Side-chain replacements in a minibinder against a Pseudoxanthomonas AraC family regulator

The starting design is an 80-residue minibinder that lays its first two helices against an AraC family transcriptional regulator from an unclassified Pseudoxanthomonas. The target sequence may cover only one domain of that protein.

Target: MTTSLALVPRTSLLPYFLTPETAPAQQAAVAGLAPWQANSVVRMMLSQLAARISTTALARECGLSRGHFSRAFKQTFGLPPHSWRHVQRIALAKTMLAEDRHALTDIAAQCGFSDQAHFTRAFKADTGTTPLAWRRQAMTATLSVNAKDVRTAMPSSYA

Starting binder: MSEEDLEELEDVREEYVEELLEIESIEELEEVVQLYENILDGLPFNVDDELIEIAREYLNNEKDIKKLKEAIKEYYESQQ

The predicted pose of the binder on its target:
Amino acid sequence: MTTSLALVPRTSLLPYFLTPETAPAQQAAVAGLAPWQANSVVRMMLSQLAARISTTALARECGLSRGHFSRAFKQTFGLPPHSWRHVQRIALAKTMLAEDRHALTDIAAQCGFSDQAHFTRAFKADTGTTPLAWRRQAMTATLSVNAKDVRTAMPSSYA
Amino acid sequence: MSEEDLEELEDVREEYVEELLEIESIEELEEVVQLYENILDGLPFNVDDELIEIAREYLNNEKDIKKLKEAIKEYYESQQ
């Protein structure tokens, strides 16, 4: 439930710019994308998160030069386009892992990783743990609400 | 290897160079290097980039971000 698309473990580059509602609106409101431009490129990128993207194509969608687009995108979202998309892919993967419905190979494909091995490496580098360990921790955290009530007892048969 | 794959690789390299040129601390350097290593590793072909090697070398020394920026700029411009 708390697996937000806006949350990433890298603090110095990401928290300030990945949560639009919490971004310092009065500090970085210069030279960003207009609202219609931002909405367009976000919709393009999120609707096809697994696909290749082209900075030139995104800039064309906004009616901007490639260089202008890249600076404006970073001003608006805090990251340039490909790193922003990578963060969204990892956030989606966290959500899918917590749902306990998807094989790791399916998560890798739906998030746009070329195969499960690449997914595992990228996920571990970003989060510090493998996708499987993440899933296990998410399942344990969900089921551990009453572990303290039984002090030394084995986990209930509920799990 | 499609033309879309090669275009994305070059887009990512360009982003990486620009991000490296904007860092102001070793903590930022570490985060940028790790992020782009993850991005490049996830592409359909594994391309070890000398930009990552240069940044890693300076990260291990940690002392002169200005020289790192100069080295990165010089290297990237020589590849154009």

All structures and effects described here come from computer prediction and may not hold in an experiment.

Binder helix 1 presents a row of acidic side chains to target R52, R66, K74 and R85 and runs across target H82. Helix 2 meets target S83, H86 and the stretch from R121 to D126. Each mutant is built on and compared with the template, the best design up to that point. Replacements are always in the binder.

E8R+L35V+G42L+L43F is strongly disfavored by the calculation, which finds no reliable pose. Binder E8 forms salt bridges with target R52 and R85, so an arginine there would turn attraction into repulsion. This is a plausible cause, although the other three replacements, at lightly contacting positions, may contribute.

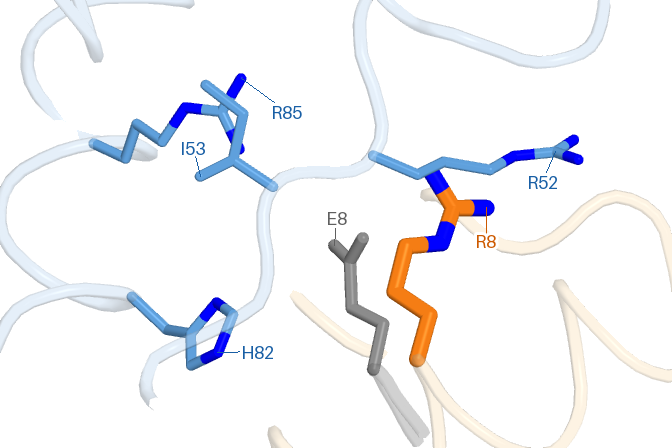
E8R near target R52, H82 and R85, with the old side chain gray, the new one orange and target residues blue. Here and below, any dashes link polar atoms that lie close in one sampled model; some don't hold up in repeat predictions, and the text doesn't count them.

Y36R is expected to hurt. The helix 2 tyrosine only grazes target P80 and S83, and the arginine makes no lasting contact. So small a change in contacts leaves the result largely unexplained.

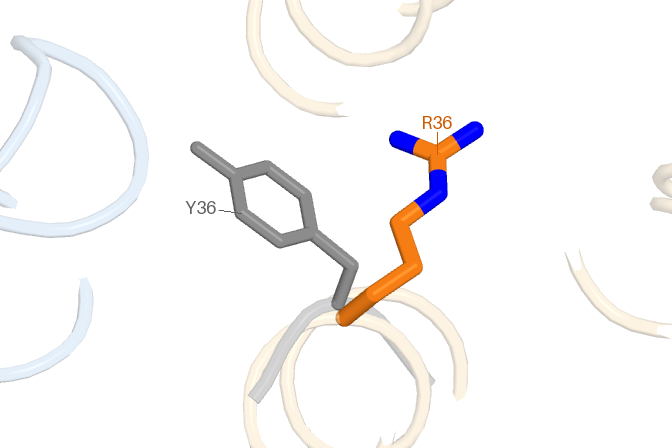
Y36R, with the old binder laid onto the new pose and no target residue close enough to draw.

For V12H+E28I+N38L+I39T, predicted affinity is much lower. Binder H12 adds a hydrogen bond to target H82, but L38 cannot keep the asparagine's bond to target D126, and the smaller T39 loses packing on target S83. Binder E7 and E15 also lose hydrogen bonds, and the losses apparently outweigh the gains. Position 28 stays out of contact.

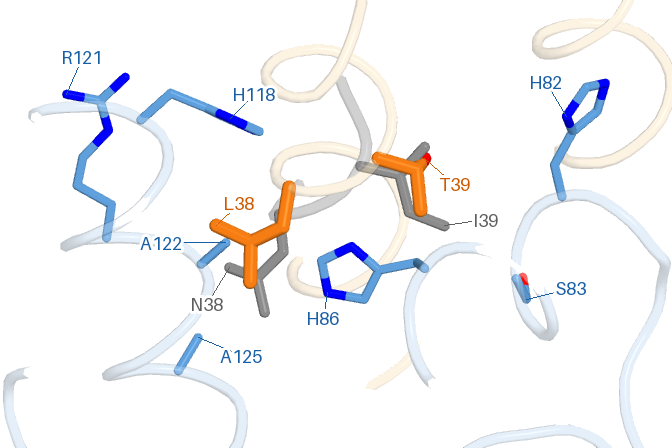
N38L and I39T near target S83, H86 and A125.

E4L+L35I+Y36F+I39Y is expected to hurt badly, and no dependable complex emerges. Binder I39 normally rests on target S83 and H86, where a tyrosine may be too bulky. E4L also removes an acid lying against target R52, so the cause is uncertain.

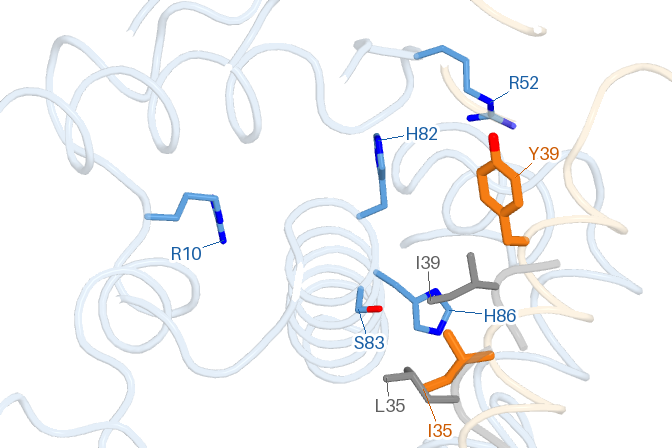
I39Y and L35I near target H82, S83 and H86.

The calculation favors E28Q+L35M+N38S+E62G. Flexible M35 packs on target S83 and H86, which the leucine hardly reaches. S38 gives up the asparagine's contacts with target A125 and D126 to hydrogen-bond and pack with target H86. Positions 28 and 62 make no stable target contact, so a closer fit around H86 is the likely explanation, though no replacement is tested alone. All four are carried forward in the new template.

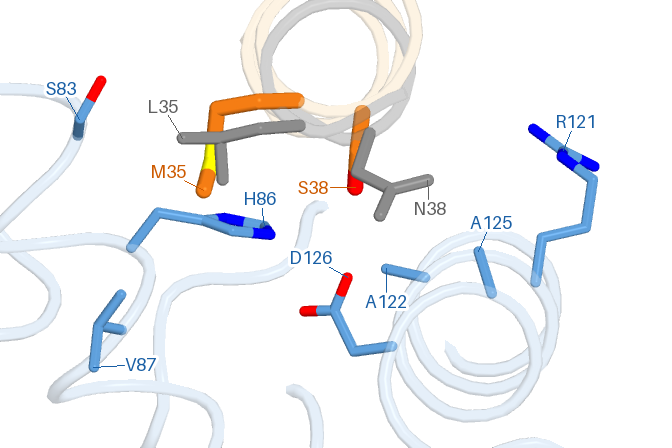
N38S and L35M near target S83, H86, A125 and D126.

With E4H+D5L+E14K+E15Y, predicted affinity falls sharply and the binder cannot be placed reliably. Four acids leave helix 1 together. In the template, D5 pairs with target R52, E14 pairs with target R66, and E15 hydrogen-bonds to the backbone of target H82 and S83. The new side chains are poor substitutes for these carboxylates, and lysine would probably repel R66.

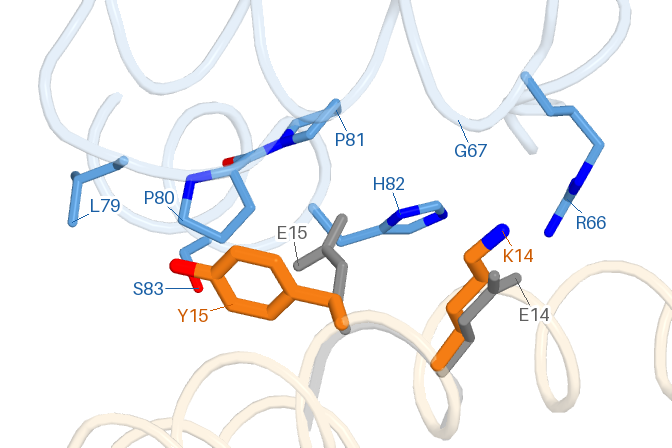
E15Y and E14K near target R66, H82 and S83, with the mutant laid onto the template's pose.

L43Q is expected to help. In the loop after helix 2, the leucine only brushes target S114. The glutamine hydrogen-bonds to target R52 and the backbone of target G112, while its own backbone bonds to target H118. Binder G42 and E8 also gain bonds to the backbone of target S114 and I53, respectively. An amide, able to both donate and accept hydrogen bonds, seems to suit this polar patch better than a hydrocarbon. Q43 joins the template.

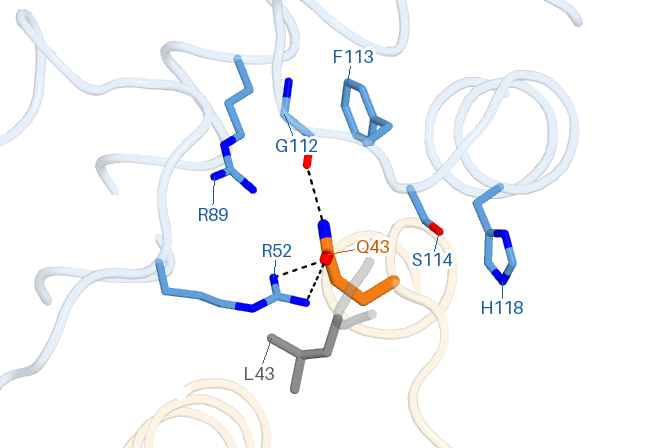
L43Q near target R52, G112, S114 and H118.

E4N+D5E+E15F+D41N is heavily disfavored in the calculation and yields no trustworthy pose. A phenyl ring at position 15 cannot accept the hydrogen bonds that glutamate takes from target H82 and S83. That loss is the leading suspect, but the mutant also neutralizes acids beside target R52 and R121.

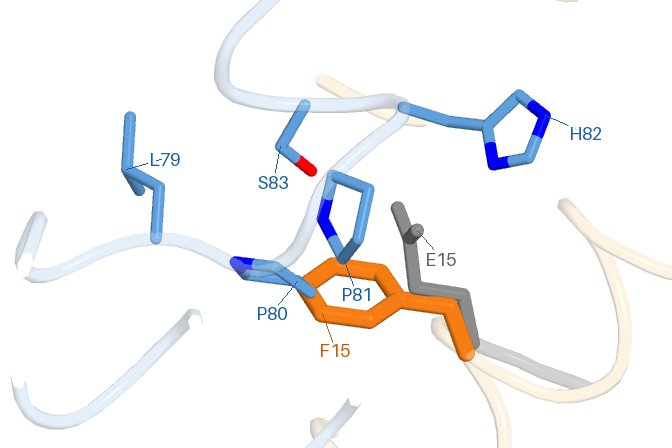
E15F near target P80, H82 and S83, with the mutant laid onto the template's pose.

Predicted affinity is lower for V12E+Q34N+S38N+P44A. Binder E12 gains a salt bridge with target R85, but the shorter N34 no longer reaches the backbone of target A125 and D126. N38 loses the serine's hydrogen bonds to target H86 and A122, and A44 loses the proline's packing on target S114. The added charge pair seems not to repay these losses.

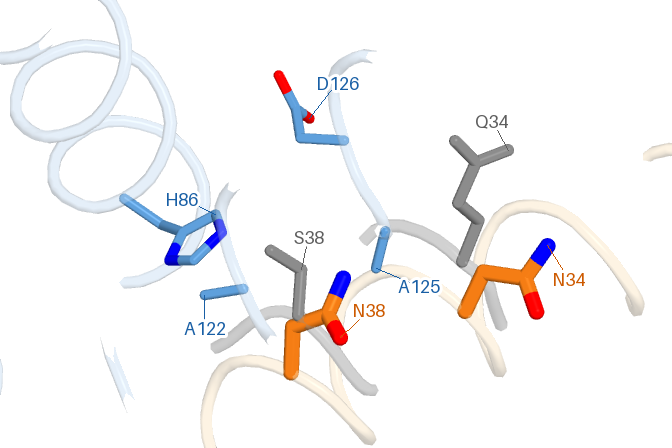
S38N and Q34N near target H86, A122, A125 and D126.

The calculation disfavors E31A. Neither side chain holds a contact with the target, yet further along helix 2, Q34 loses its bond to target D126 and S38 loses contacts with target H86 and A122. Binder D41 gains a salt bridge with target R121. Any effect is presumably indirect, perhaps through the seating of the helix.

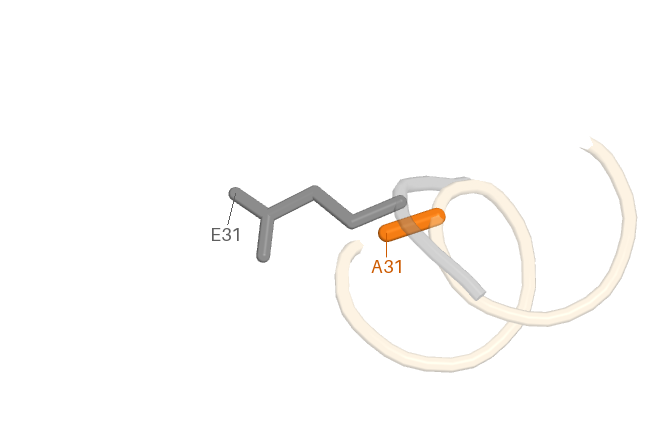
E31A, with no target residue close enough to draw.

E7R+D11A+Y36M+F45L gives a much lower predicted affinity. Binder D11 hydrogen-bonds to target T55 and pairs with target R66, and alanine can do neither. The hydrogen bonds from E7 to target S54 and from Y36 to target S83 also disappear, as does the packing of F45 on target R52. With every mutated position losing its hold, the pose shifts.

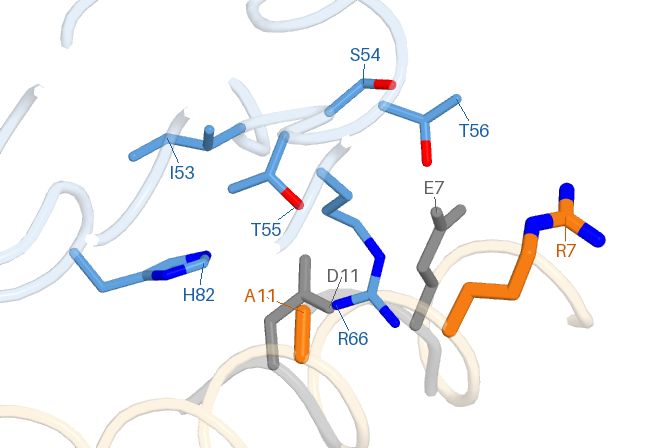
D11A and E7R near target S54, T55 and R66.

A large loss of predicted affinity accompanies E7N+E14Q+E15H+I39H, whose placement is uncertain. The new side chains are polar, but they remove the charges that face target S54, R66 and the H82 backbone, and alter the packing partner of target H86. Polarity alone may not replace the acids of helix 1.

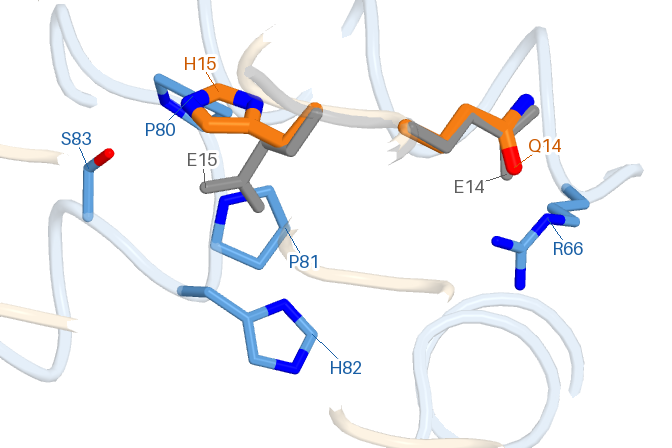
E15H and E14Q near target R66, H82 and S83, with the mutant laid onto the template's pose.

E19M is expected to hurt greatly. Methionine keeps the glutamate's packing on target P80 but loses both packing and the salt bridge with target K74. Binder E15 also loses a hydrogen bond to target S83. As the only replacement, it points directly to the value of an acid at this end of helix 1.

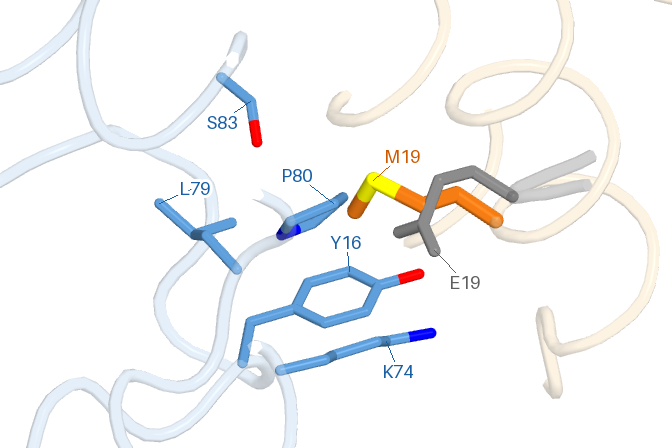
E19M near target K74 and P80.

The calculation strongly disfavors E4S+E19N+S38E+F45S. Binder N19 hydrogen-bonds to target K74 but offers no countercharge. E38 keeps a bond to target H86 while bringing a negative charge close to target D126, and the two serines give up packing on target R52. Any of these could contribute.

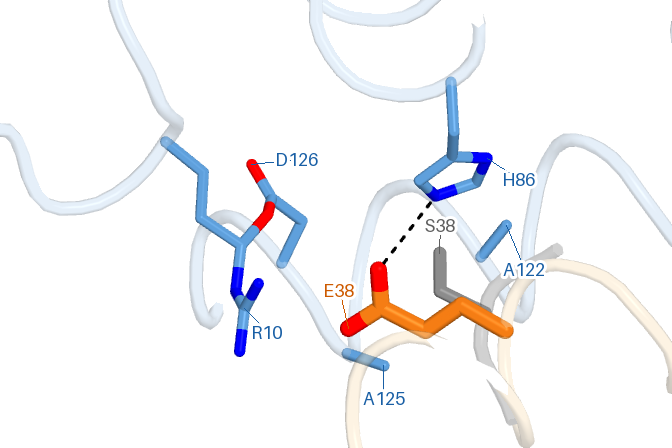
S38E near target H86, A125 and D126.

N60E leaves predicted affinity essentially unchanged and is not retained. This helix 3 position has no persistent target contact with either side chain, consistent with a neutral result.

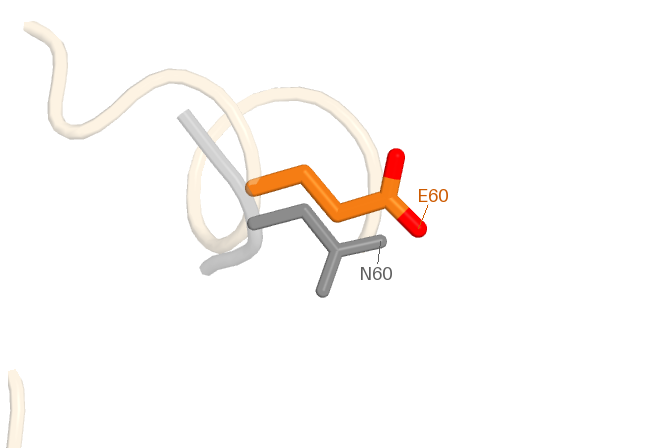
N60E, with no target residue close enough to draw.

With K67E, predicted affinity drops. This helix 4 position is also outside the interface. Binder E4, Q34 and S38 each lose a contact while D41 gains some, but the link to so remote a replacement is unclear. Extra negative charge is evidently not favored everywhere.

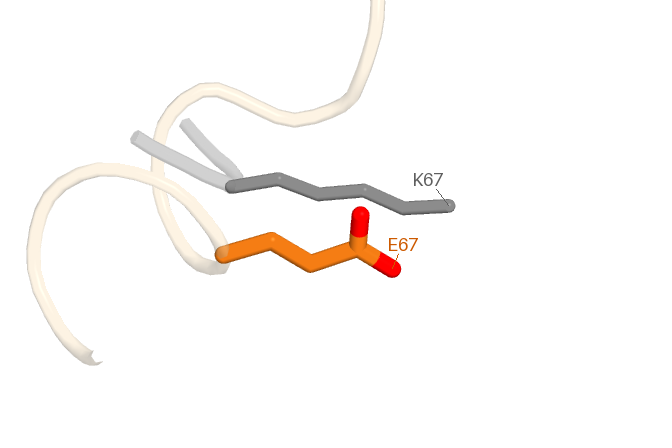
K67E, with the old binder laid onto the new pose and no target residue close enough to draw.

D5E is disfavored by the calculation. The longer acid keeps the salt bridge with target R52 and adds packing on it, while binder E4 loses its own packing there and helix 2 contacts rearrange. Length may matter beside this arginine, although the contacts give no firm explanation.

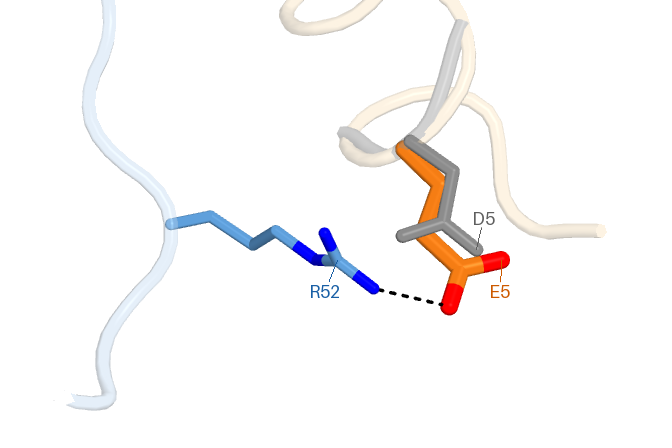
D5E beside target R52.

E7L+D11L+E15K+E19R is expected to hurt severely, leaving no credible pose. The leucines cannot hydrogen-bond to target S54 and T55 or pair with target R66. Binder K15 would face backbone groups that suit an acceptor, and R19 would face the like charge of target K74.

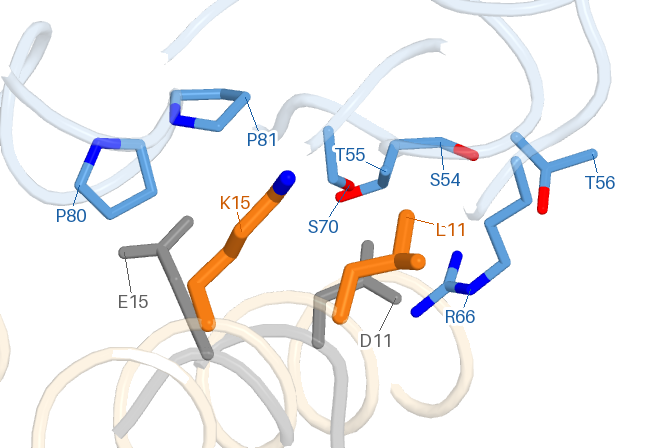
E15K and D11L near target T55, R66 and P80, with the mutant laid onto the template's pose.

For E7T+D11Y+S38R+D41Q, predicted affinity is far lower. Binder R38 forms a salt bridge with target D126, but Y11 merely packs on target R66, without the aspartate's salt bridge or its bonds to target T55. T7 loses target S54, and Q41 makes only glancing contacts around target R121. These losses probably outweigh the new pair.

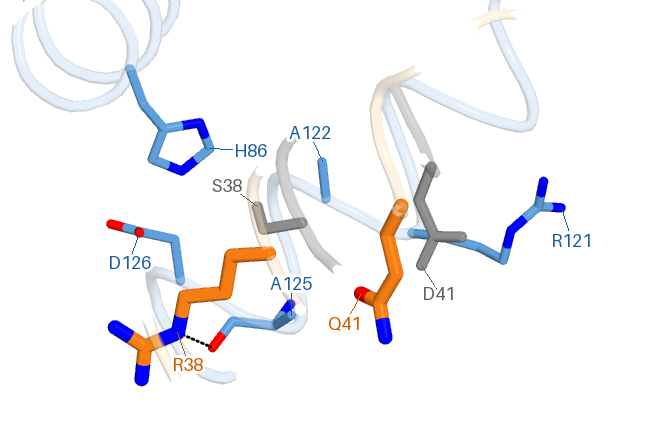
S38R and D41Q near target H86, R121 and D126.

The best design overall is the template carrying E28Q+L35M+N38S+L43Q+E62G. Its predicted affinity is higher than that of the starting design, and its interface is modelled with confidence.

Final binder: MSEEDLEELEDVREEYVEELLEIESIEQLEEVVQMYESILDGQPFNVDDELIEIAREYLNNGKDIKKLKEAIKEYYESQQ

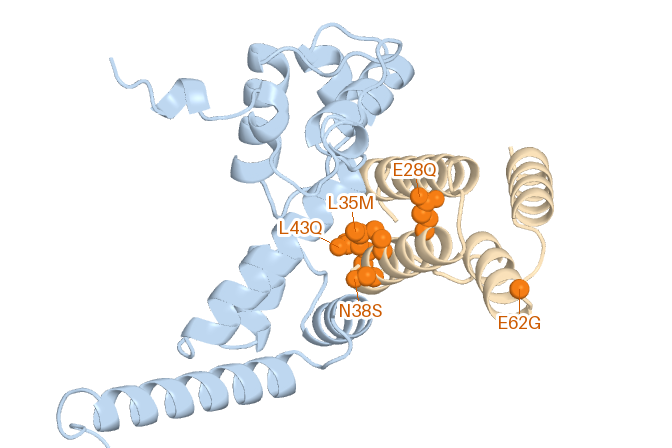
The final complex, with the target pale blue, the binder pale orange and side chains that differ from the start as orange spheres.

Against this target, the predictions favor an acidic helix 1. Binder D5 and E8 pair with target R52, E8 also with R85, D11 and E14 with R66, and E19 and E22 with K74. Binder E7, D11 and E15 add hydrogen bonds to target S54, T55, H82 and S83. The evidence is most direct for E19. Every mutant that replaces D11 or E15 also fares far worse, though always with other changes present.

On helix 2 and the following loop, the predictions favor uncharged side chains that fit closely: methionine at 35 and isoleucine at 39 against target H86, a small hydroxyl at 38, and glutamines at 34 and 43 that reach the target backbone. Of these, only Q43 is shown to help by itself. The calculation argues against neutralizing or reversing the interface acids, against arginine at 36, and against trading several hydrogen bonds for one new salt bridge. It also cautions against treating positions outside the interface, such as 31 and 67, as free to change.